# Mutations in an antibody Fv directed at the toxin RelE

The target was RelE, an addiction module toxin from Bacteroidota.

Target sequence: MSFSISTLPLFDKQAKRLAKKYPSIKNDLAELIEKLADEPEQGTALGNGFYKIRLAIASKGKGKSGGARVITYVKVAHNNVYLTSIFDKSEKSTITDKELEQIFKLVP

The site spanned a helix carrying Glu31, Leu32 and Lys35, an acidic loop with Glu39 and Glu41, and strands contributing Thr44, Ala45 and the basic residues Lys52, Arg54 and Arg69. The binder was an antibody Fv, whose residues are marked VH or VL and numbered sequentially along each chain.

Starting design: VH: QVQLVQSGAEVKKPGASVKVSCKAFGYKFTHFQLHWVRQAPGQGLEWVGWINPYNGRTNYAQKFQGRVTMTRDTSISTAYMELSRLRSDDTAVYYCARLATKFSDDDDEDYWGQGTMVTVSS VL: DIQMTQSPSSVSASVGDRVTIACRASQSISNWLNWYQQRPGKAPQLLIYAASNLQSGVPSRFSGSGSGTDFTLTINSLQPEDFATYYCQQTKKRPYTFGGGTKLEIK

All structures and outcomes came from computational prediction, and no affinity was measured. Each candidate was made from, and compared with, the working design, meaning the best one up to that point.

## 1. VH Arg57Ala and VH Ser104Asp

With VH Arg57Ala and VH Ser104Asp, the binder ended up with worse predicted binding. In CDR-H2, Arg57 had formed a salt bridge with target Glu41 and rested against target Val76. Alanine made no lasting contact, and VH Asn52 also lost its hydrogen bond to Glu41. VH position 104 only grazed target Arg54 as either residue. The losses around Glu41 were the likelier cause, although the mutations were not tested separately.

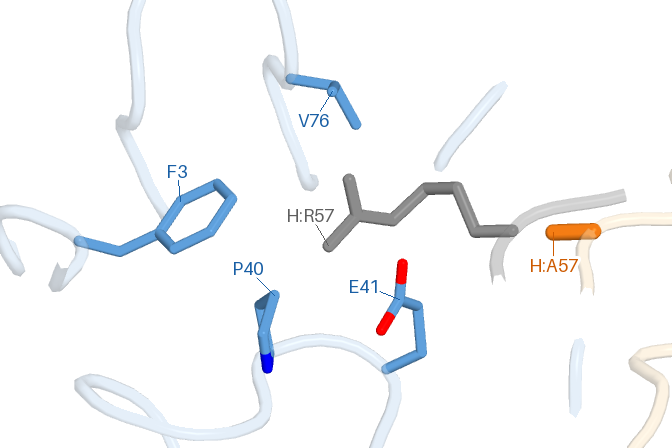
VH Arg57Ala near target Glu41 and Val76, with the old side chain in gray, the new one in orange and target residues in blue. Throughout, dashed lines are the polar contacts of just the one model drawn; a bond that most other predictions lack is treated as absent in the text.

## 2. VH Asn55Arg

The VH Asn55Arg candidate was expected to bind more weakly than the working design. The CDR-H2 asparagine had hydrogen-bonded to target Glu41, whereas arginine merely brushed the surface, and VH Arg57 lost its contact with target Val76. A positive charge near a glutamate apparently could not replace a short, well-placed amide.

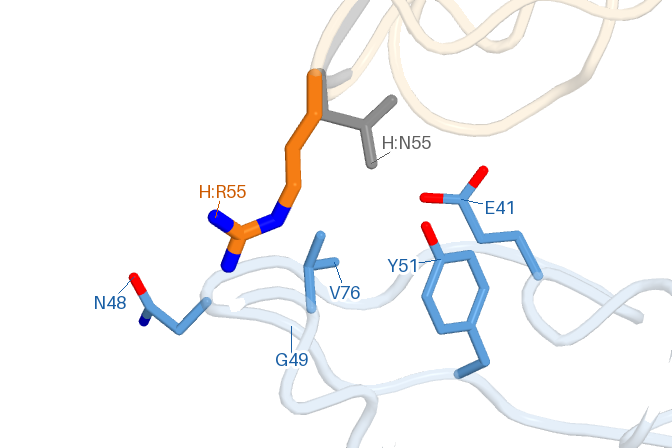
VH Asn55Arg beside target Glu41, Asn48, Gly49, Tyr51 and Val76.

## 3. VL Ser30Thr

Predicted binding strength for VL Ser30Thr seemed level with the working design, which stayed unchanged. Serine in CDR-L1 had formed a hydrogen bond with target Glu31. Threonine also has a hydroxyl but made only marginal contact, suggesting that this bond contributed little.

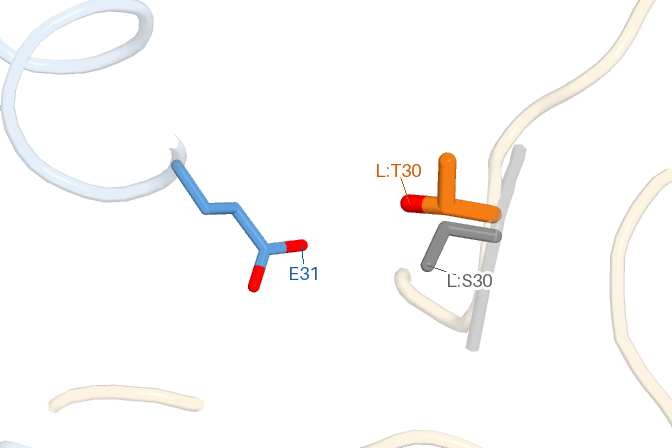
VL Ser30Thr next to target Glu31.

## 4. VH Phe103Tyr

With VH Phe103Tyr, modelled binding ended up better, and the mutation was carried forward. Both rings at this CDR-H3 position lay against target Leu32, Lys35, Gln42 and Ile53, and both residues shared a main-chain hydrogen bond with target Arg54. The added hydroxyl may have suited these partly polar surroundings, but the unchanged contacts did not explain the gain.

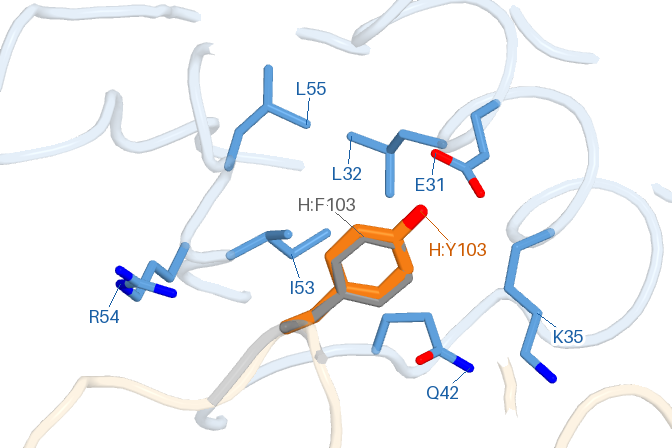
VH Phe103Tyr among target Leu32, Lys35, Gln42, Ile53 and Arg54.

## 5. VH His31Tyr and VH Tyr103Phe

The candidate combining VH His31Tyr and VH Tyr103Phe was expected to bind less tightly than the working design. In CDR-H1, Tyr31 kept the contact with target Thr44 and the main-chain bond to target Ala45, but lacked histidine's packing and additional hydrogen bond at Ala45. VH Phe103 made the same contacts as tyrosine. Undoing the previous gain probably contributed, and the effect at VH position 31 could not be separated from it.

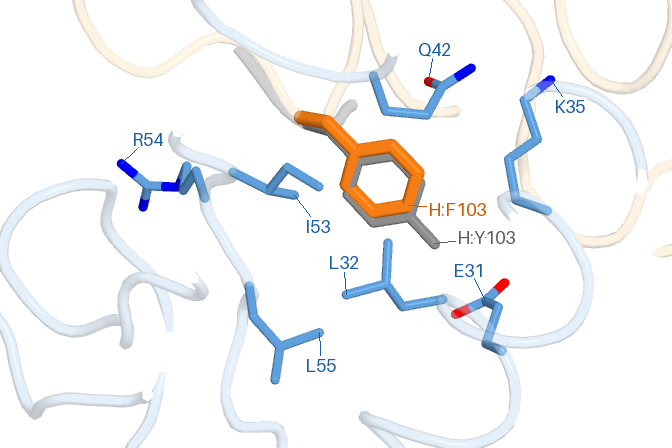
VH Tyr103Phe with target Leu32, Lys35, Gln42, Ile53 and Arg54.

## 6. VL Arg94Thr

Computed binding strength for VL Arg94Thr appeared to match the working design, and arginine was kept. This CDR-L3 residue had lain against target Glu39 in a salt bridge, while threonine offered only a backbone hydrogen bond to it. VH Phe32 also lost contact with target Thr44, and VH Gln33 its bond to the target Glu41 backbone, without evident cost.

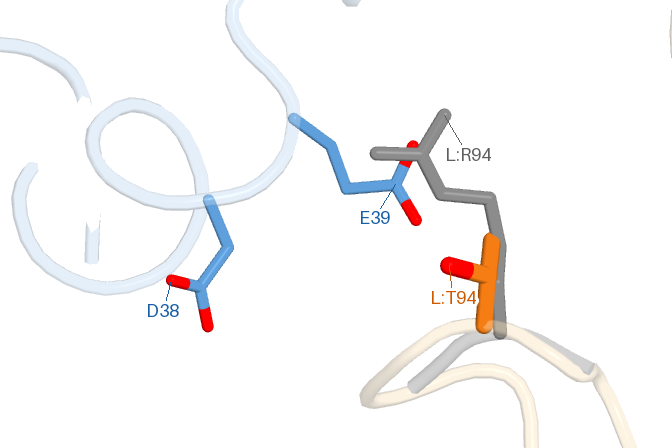
VL Arg94Thr beside target Asp38 and Glu39.

## 7. VL Arg94Ile

As for VL Arg94Ile, the binder was predicted to bind about as well as before, and the mutation was not adopted. Isoleucine preserved the packing against target Glu39 but could not pair with its charge. The salt bridge again looked dispensable, as often happens where water competes for charged groups.

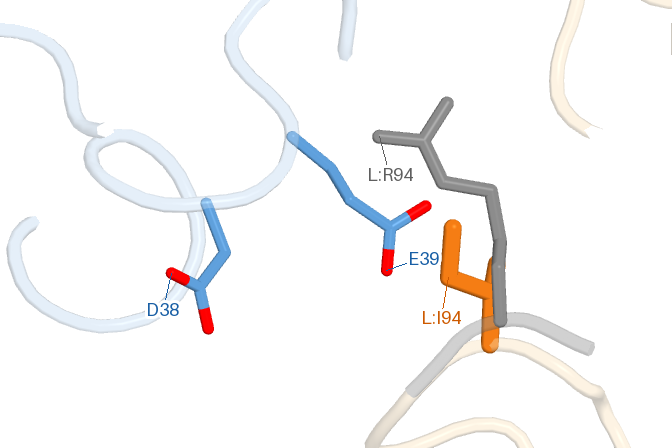
VL Arg94Ile beside target Asp38 and Glu39.

## 8. VL Trp32Asn

The VL Trp32Asn candidate was expected to bind more tightly and became the working design. The CDR-L1 tryptophan had leaned on target Lys35, whereas asparagine only skimmed target Glu31. VL Tyr96 gained a hydrogen bond to Lys35 and VL Arg94 a backbone bond to target Glu39, while VH Tyr103 lost contact with target Gln42. Removing the bulky ring may have let CDR-L3 settle into better polar contacts.

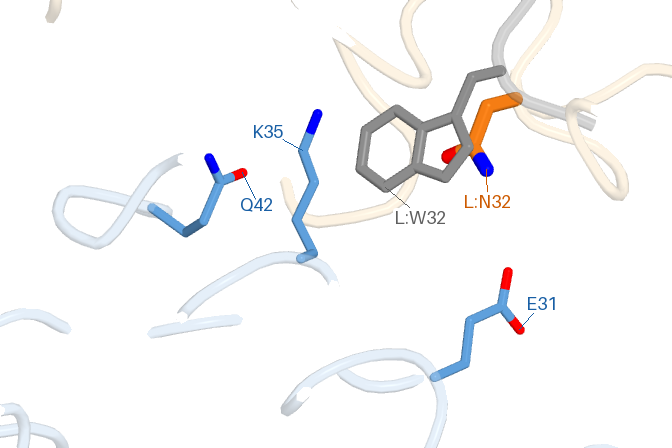
VL Trp32Asn with target Glu31, Lys35 and Gln42.

## 9. VL Arg94Thr

Retested alongside VL Asn32, VL Arg94Thr seemed level with the working design in predicted binding and was left out. Arginine's packing and backbone bond at target Glu39 gave way to a glancing contact, and VH Gln33 lost its bond to target Glu41. Possibly in compensation, VH Trp50 gained a hydrogen bond to Glu39, and VH His31 and VH Tyr54 settled against target Thr44 and Ala45, respectively.

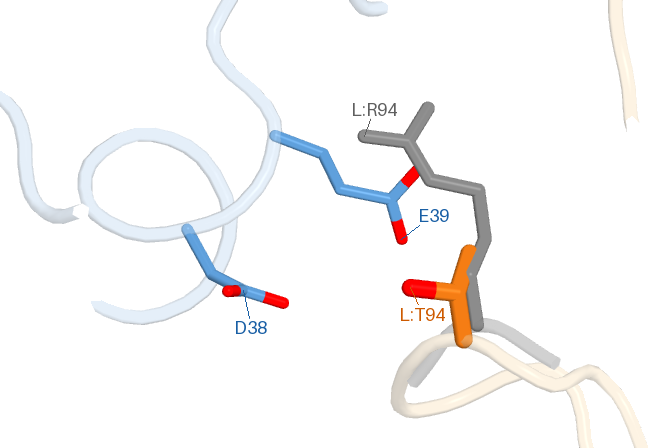
VL Arg94Thr near target Asp38 and Glu39.

## 10. VH His31Lys and VH Ala100Lys

With VH His31Lys and VH Ala100Lys, the binder ended up with better computed binding, and both were carried forward. VH Lys31 packed against target Thr44 and kept the main-chain bond to target Ala45, though not histidine's additional bond there. VH position 100 had no stable target contact before or after, but VH Asp106 gained packing against target Arg54. The added positive charge may have complemented the acidic part of the site, or CDR-H3 may have shifted. Neither mutation could be credited alone.

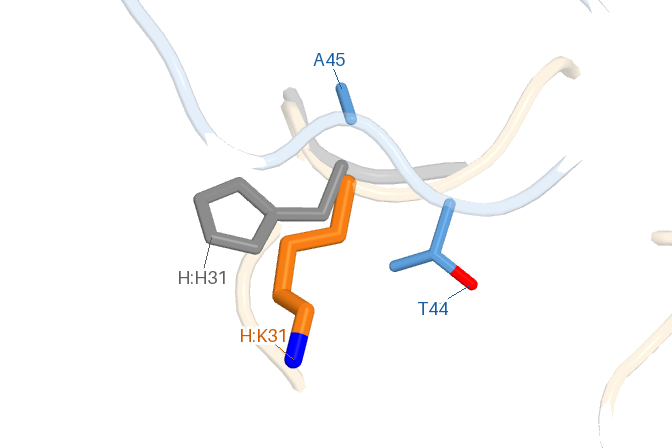
VH His31Lys beside target Thr44 and Ala45.

## 11. VH Gln33Arg and VL Arg94Trp

The candidate with VH Gln33Arg and VL Arg94Trp was expected to bind about as tightly as the working design, which was retained. VH Arg33 preserved the hydrogen bond to the target Glu41 backbone and added a salt bridge to target Glu39. VL Trp94 gave up the bridge to Glu39 but kept the packing and backbone bond, and VH Tyr103 regained contact with target Gln42. The charge pair had in effect moved between chains, which may explain the even result.

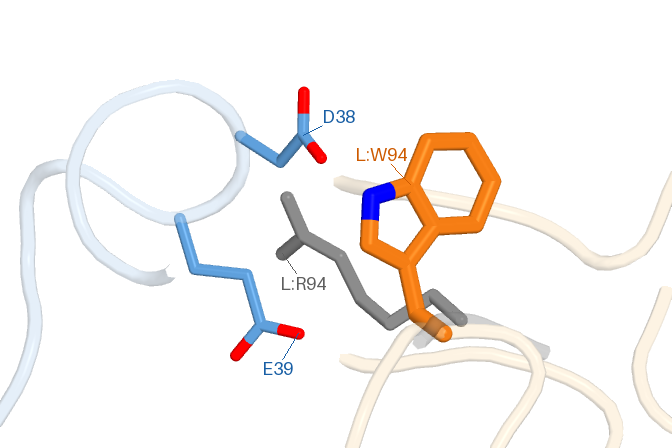
VL Arg94Trp near target Asp38 and Glu39.

## 12. VH Lys102Arg

Modelled binding strength for VH Lys102Arg seemed on a par with the working design, so lysine stayed. Either basic residue at this CDR-H3 position formed a salt bridge with target Glu31. VL Asn32 lost a hydrogen bond that it had by then formed with the same glutamate, at no apparent cost.

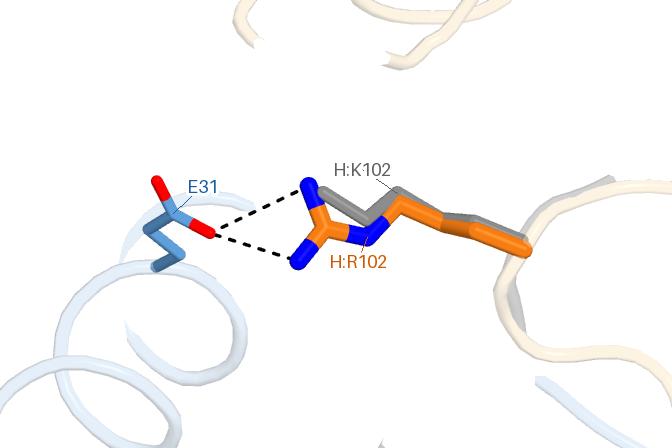
VH Lys102Arg next to target Glu31.

## 13. VH Lys31His and VH Tyr103Phe

After VH Lys31His and VH Tyr103Phe, predicted binding ended up worse. VH His31 still met target Thr44 and Ala45, and VH Phe103 still met target Leu32, Lys35, Ile53 and Arg54, so the contacts offered no explanation. The result agreed with the earlier preference for tyrosine but did not isolate a role for VH Lys31.

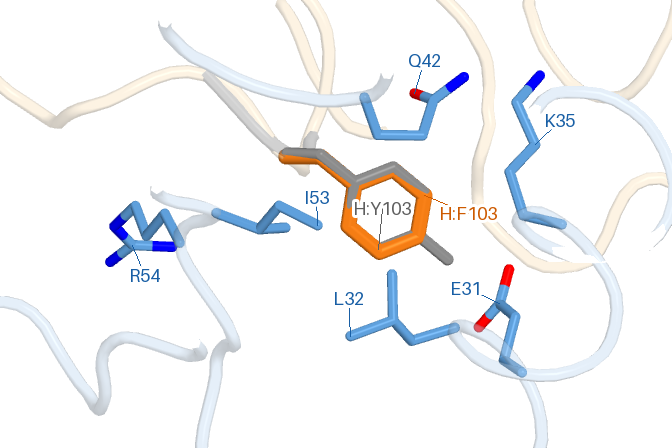
VH Tyr103Phe among target Leu32, Lys35, Ile53 and Arg54.

## 14. VH Asp105Arg

The VH Asp105Arg candidate was expected to bind far more weakly than the working design. The CDR-H3 aspartate had formed salt bridges with target Lys52 and Arg69. With arginine, the binder could not be placed reliably on the target, so its new contacts were unknown. A long, positive side chain facing this basic patch probably replaced attraction with repulsion and crowding.

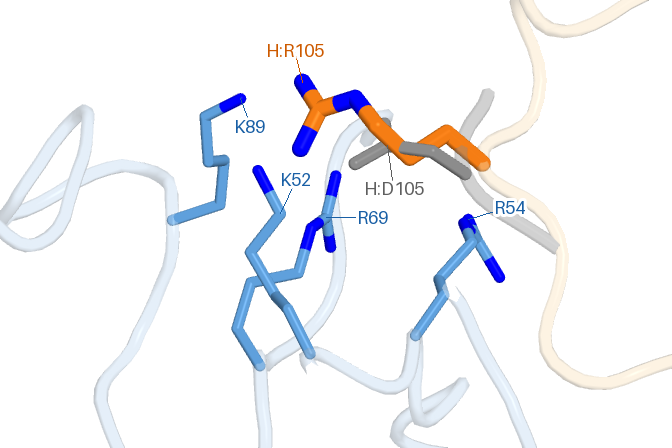
VH Asp105Arg overlaid on the earlier design's pose, with target Lys52, Arg54, Arg69 and Lys89.

## 15. VL Arg94Asn

Predicted binding strength for VL Arg94Asn appeared similar to that of the working design, which stood. Asparagine stayed against target Glu39 without arginine's salt bridge or backbone bond. Like the threonine and isoleucine results, this suggested that the position did not need a charge.

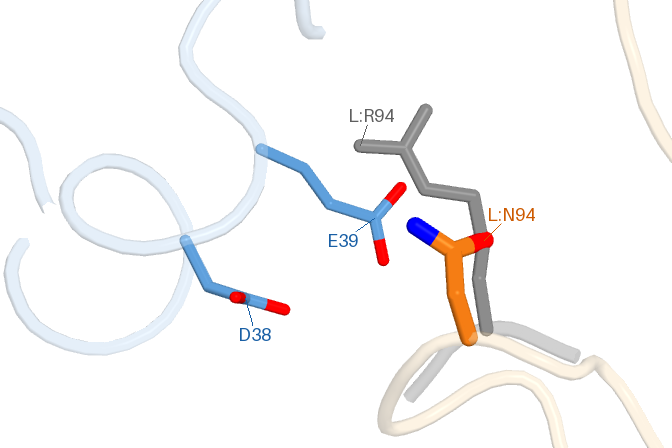
VL Arg94Asn beside target Asp38 and Glu39.

## 16. VH Lys31Leu and VH Tyr54Ser

With VH Lys31Leu and VH Tyr54Ser, modelled binding ended up about as before, and neither was adopted. VH Leu31 reproduced lysine's packing on target Thr44 and its main-chain bond to target Ala45. In CDR-H2, Tyr54 had covered target Ala45 and Gly47 and bonded to the target Asn48 backbone, whereas serine hardly reached the surface. VH Phe32 also lost contact with Thr44, and VL Asn32 its bond to target Glu31. These contacts were perhaps minor, unless leucine offset their loss.

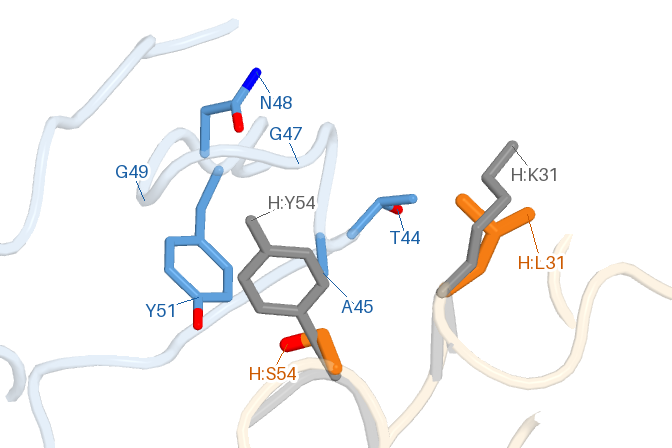
VH Lys31Leu and VH Tyr54Ser with target Thr44, Ala45, Gly47, Asn48 and Tyr51.

## Final design and target preferences

The best design was candidate 10, carrying VH His31Lys, VH Ala100Lys, VH Phe103Tyr and VL Trp32Asn. Its predicted binding was far better than that of the starting design, and its interface was modelled with confidence.

Final design: VH: QVQLVQSGAEVKKPGASVKVSCKAFGYKFTKFQLHWVRQAPGQGLEWVGWINPYNGRTNYAQKFQGRVTMTRDTSISTAYMELSRLRSDDTAVYYCARLKTKYSDDDDEDYWGQGTMVTVSS VL: DIQMTQSPSSVSASVGDRVTIACRASQSISNNLNWYQQRPGKAPQLLIYAASNLQSGVPSRFSGSGSGTDFTLTINSLQPEDFATYYCQQTKKRPYTFGGGTKLEIK

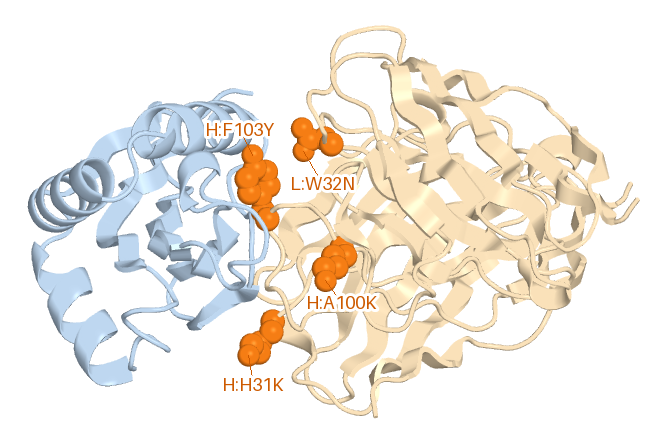
The final complex, with the target in pale blue, the binder in pale orange and side chains that differ from the start as orange spheres.

The predictions favored a CDR-H3 that matched the target's local charges. Acidic VH Asp105 and VH Asp106 faced the target's Lys52, Arg54 and Arg69 patch, and lysine or arginine at VH 102 paired with target Glu31. Between them, tyrosine was preferred to phenylalanine at VH 103, against target Leu32, Lys35 and Ile53. Target Glu41 was best served by the short amides of VH Asn52 and VH Asn55 together with basic VH Arg57. Asparagine outperformed tryptophan at VL 32, and lysines at VH 31 and VH 100 were favored as a pair.

VL 94 tolerated varied side chains, and VL 30 accepted serine or threonine. The predictions argued against arginine at VH 55, against a bulky tryptophan at VL 32, probably against shortening VH Arg57, and most strongly against turning VH Asp105 into a positive residue facing the target's basic patch.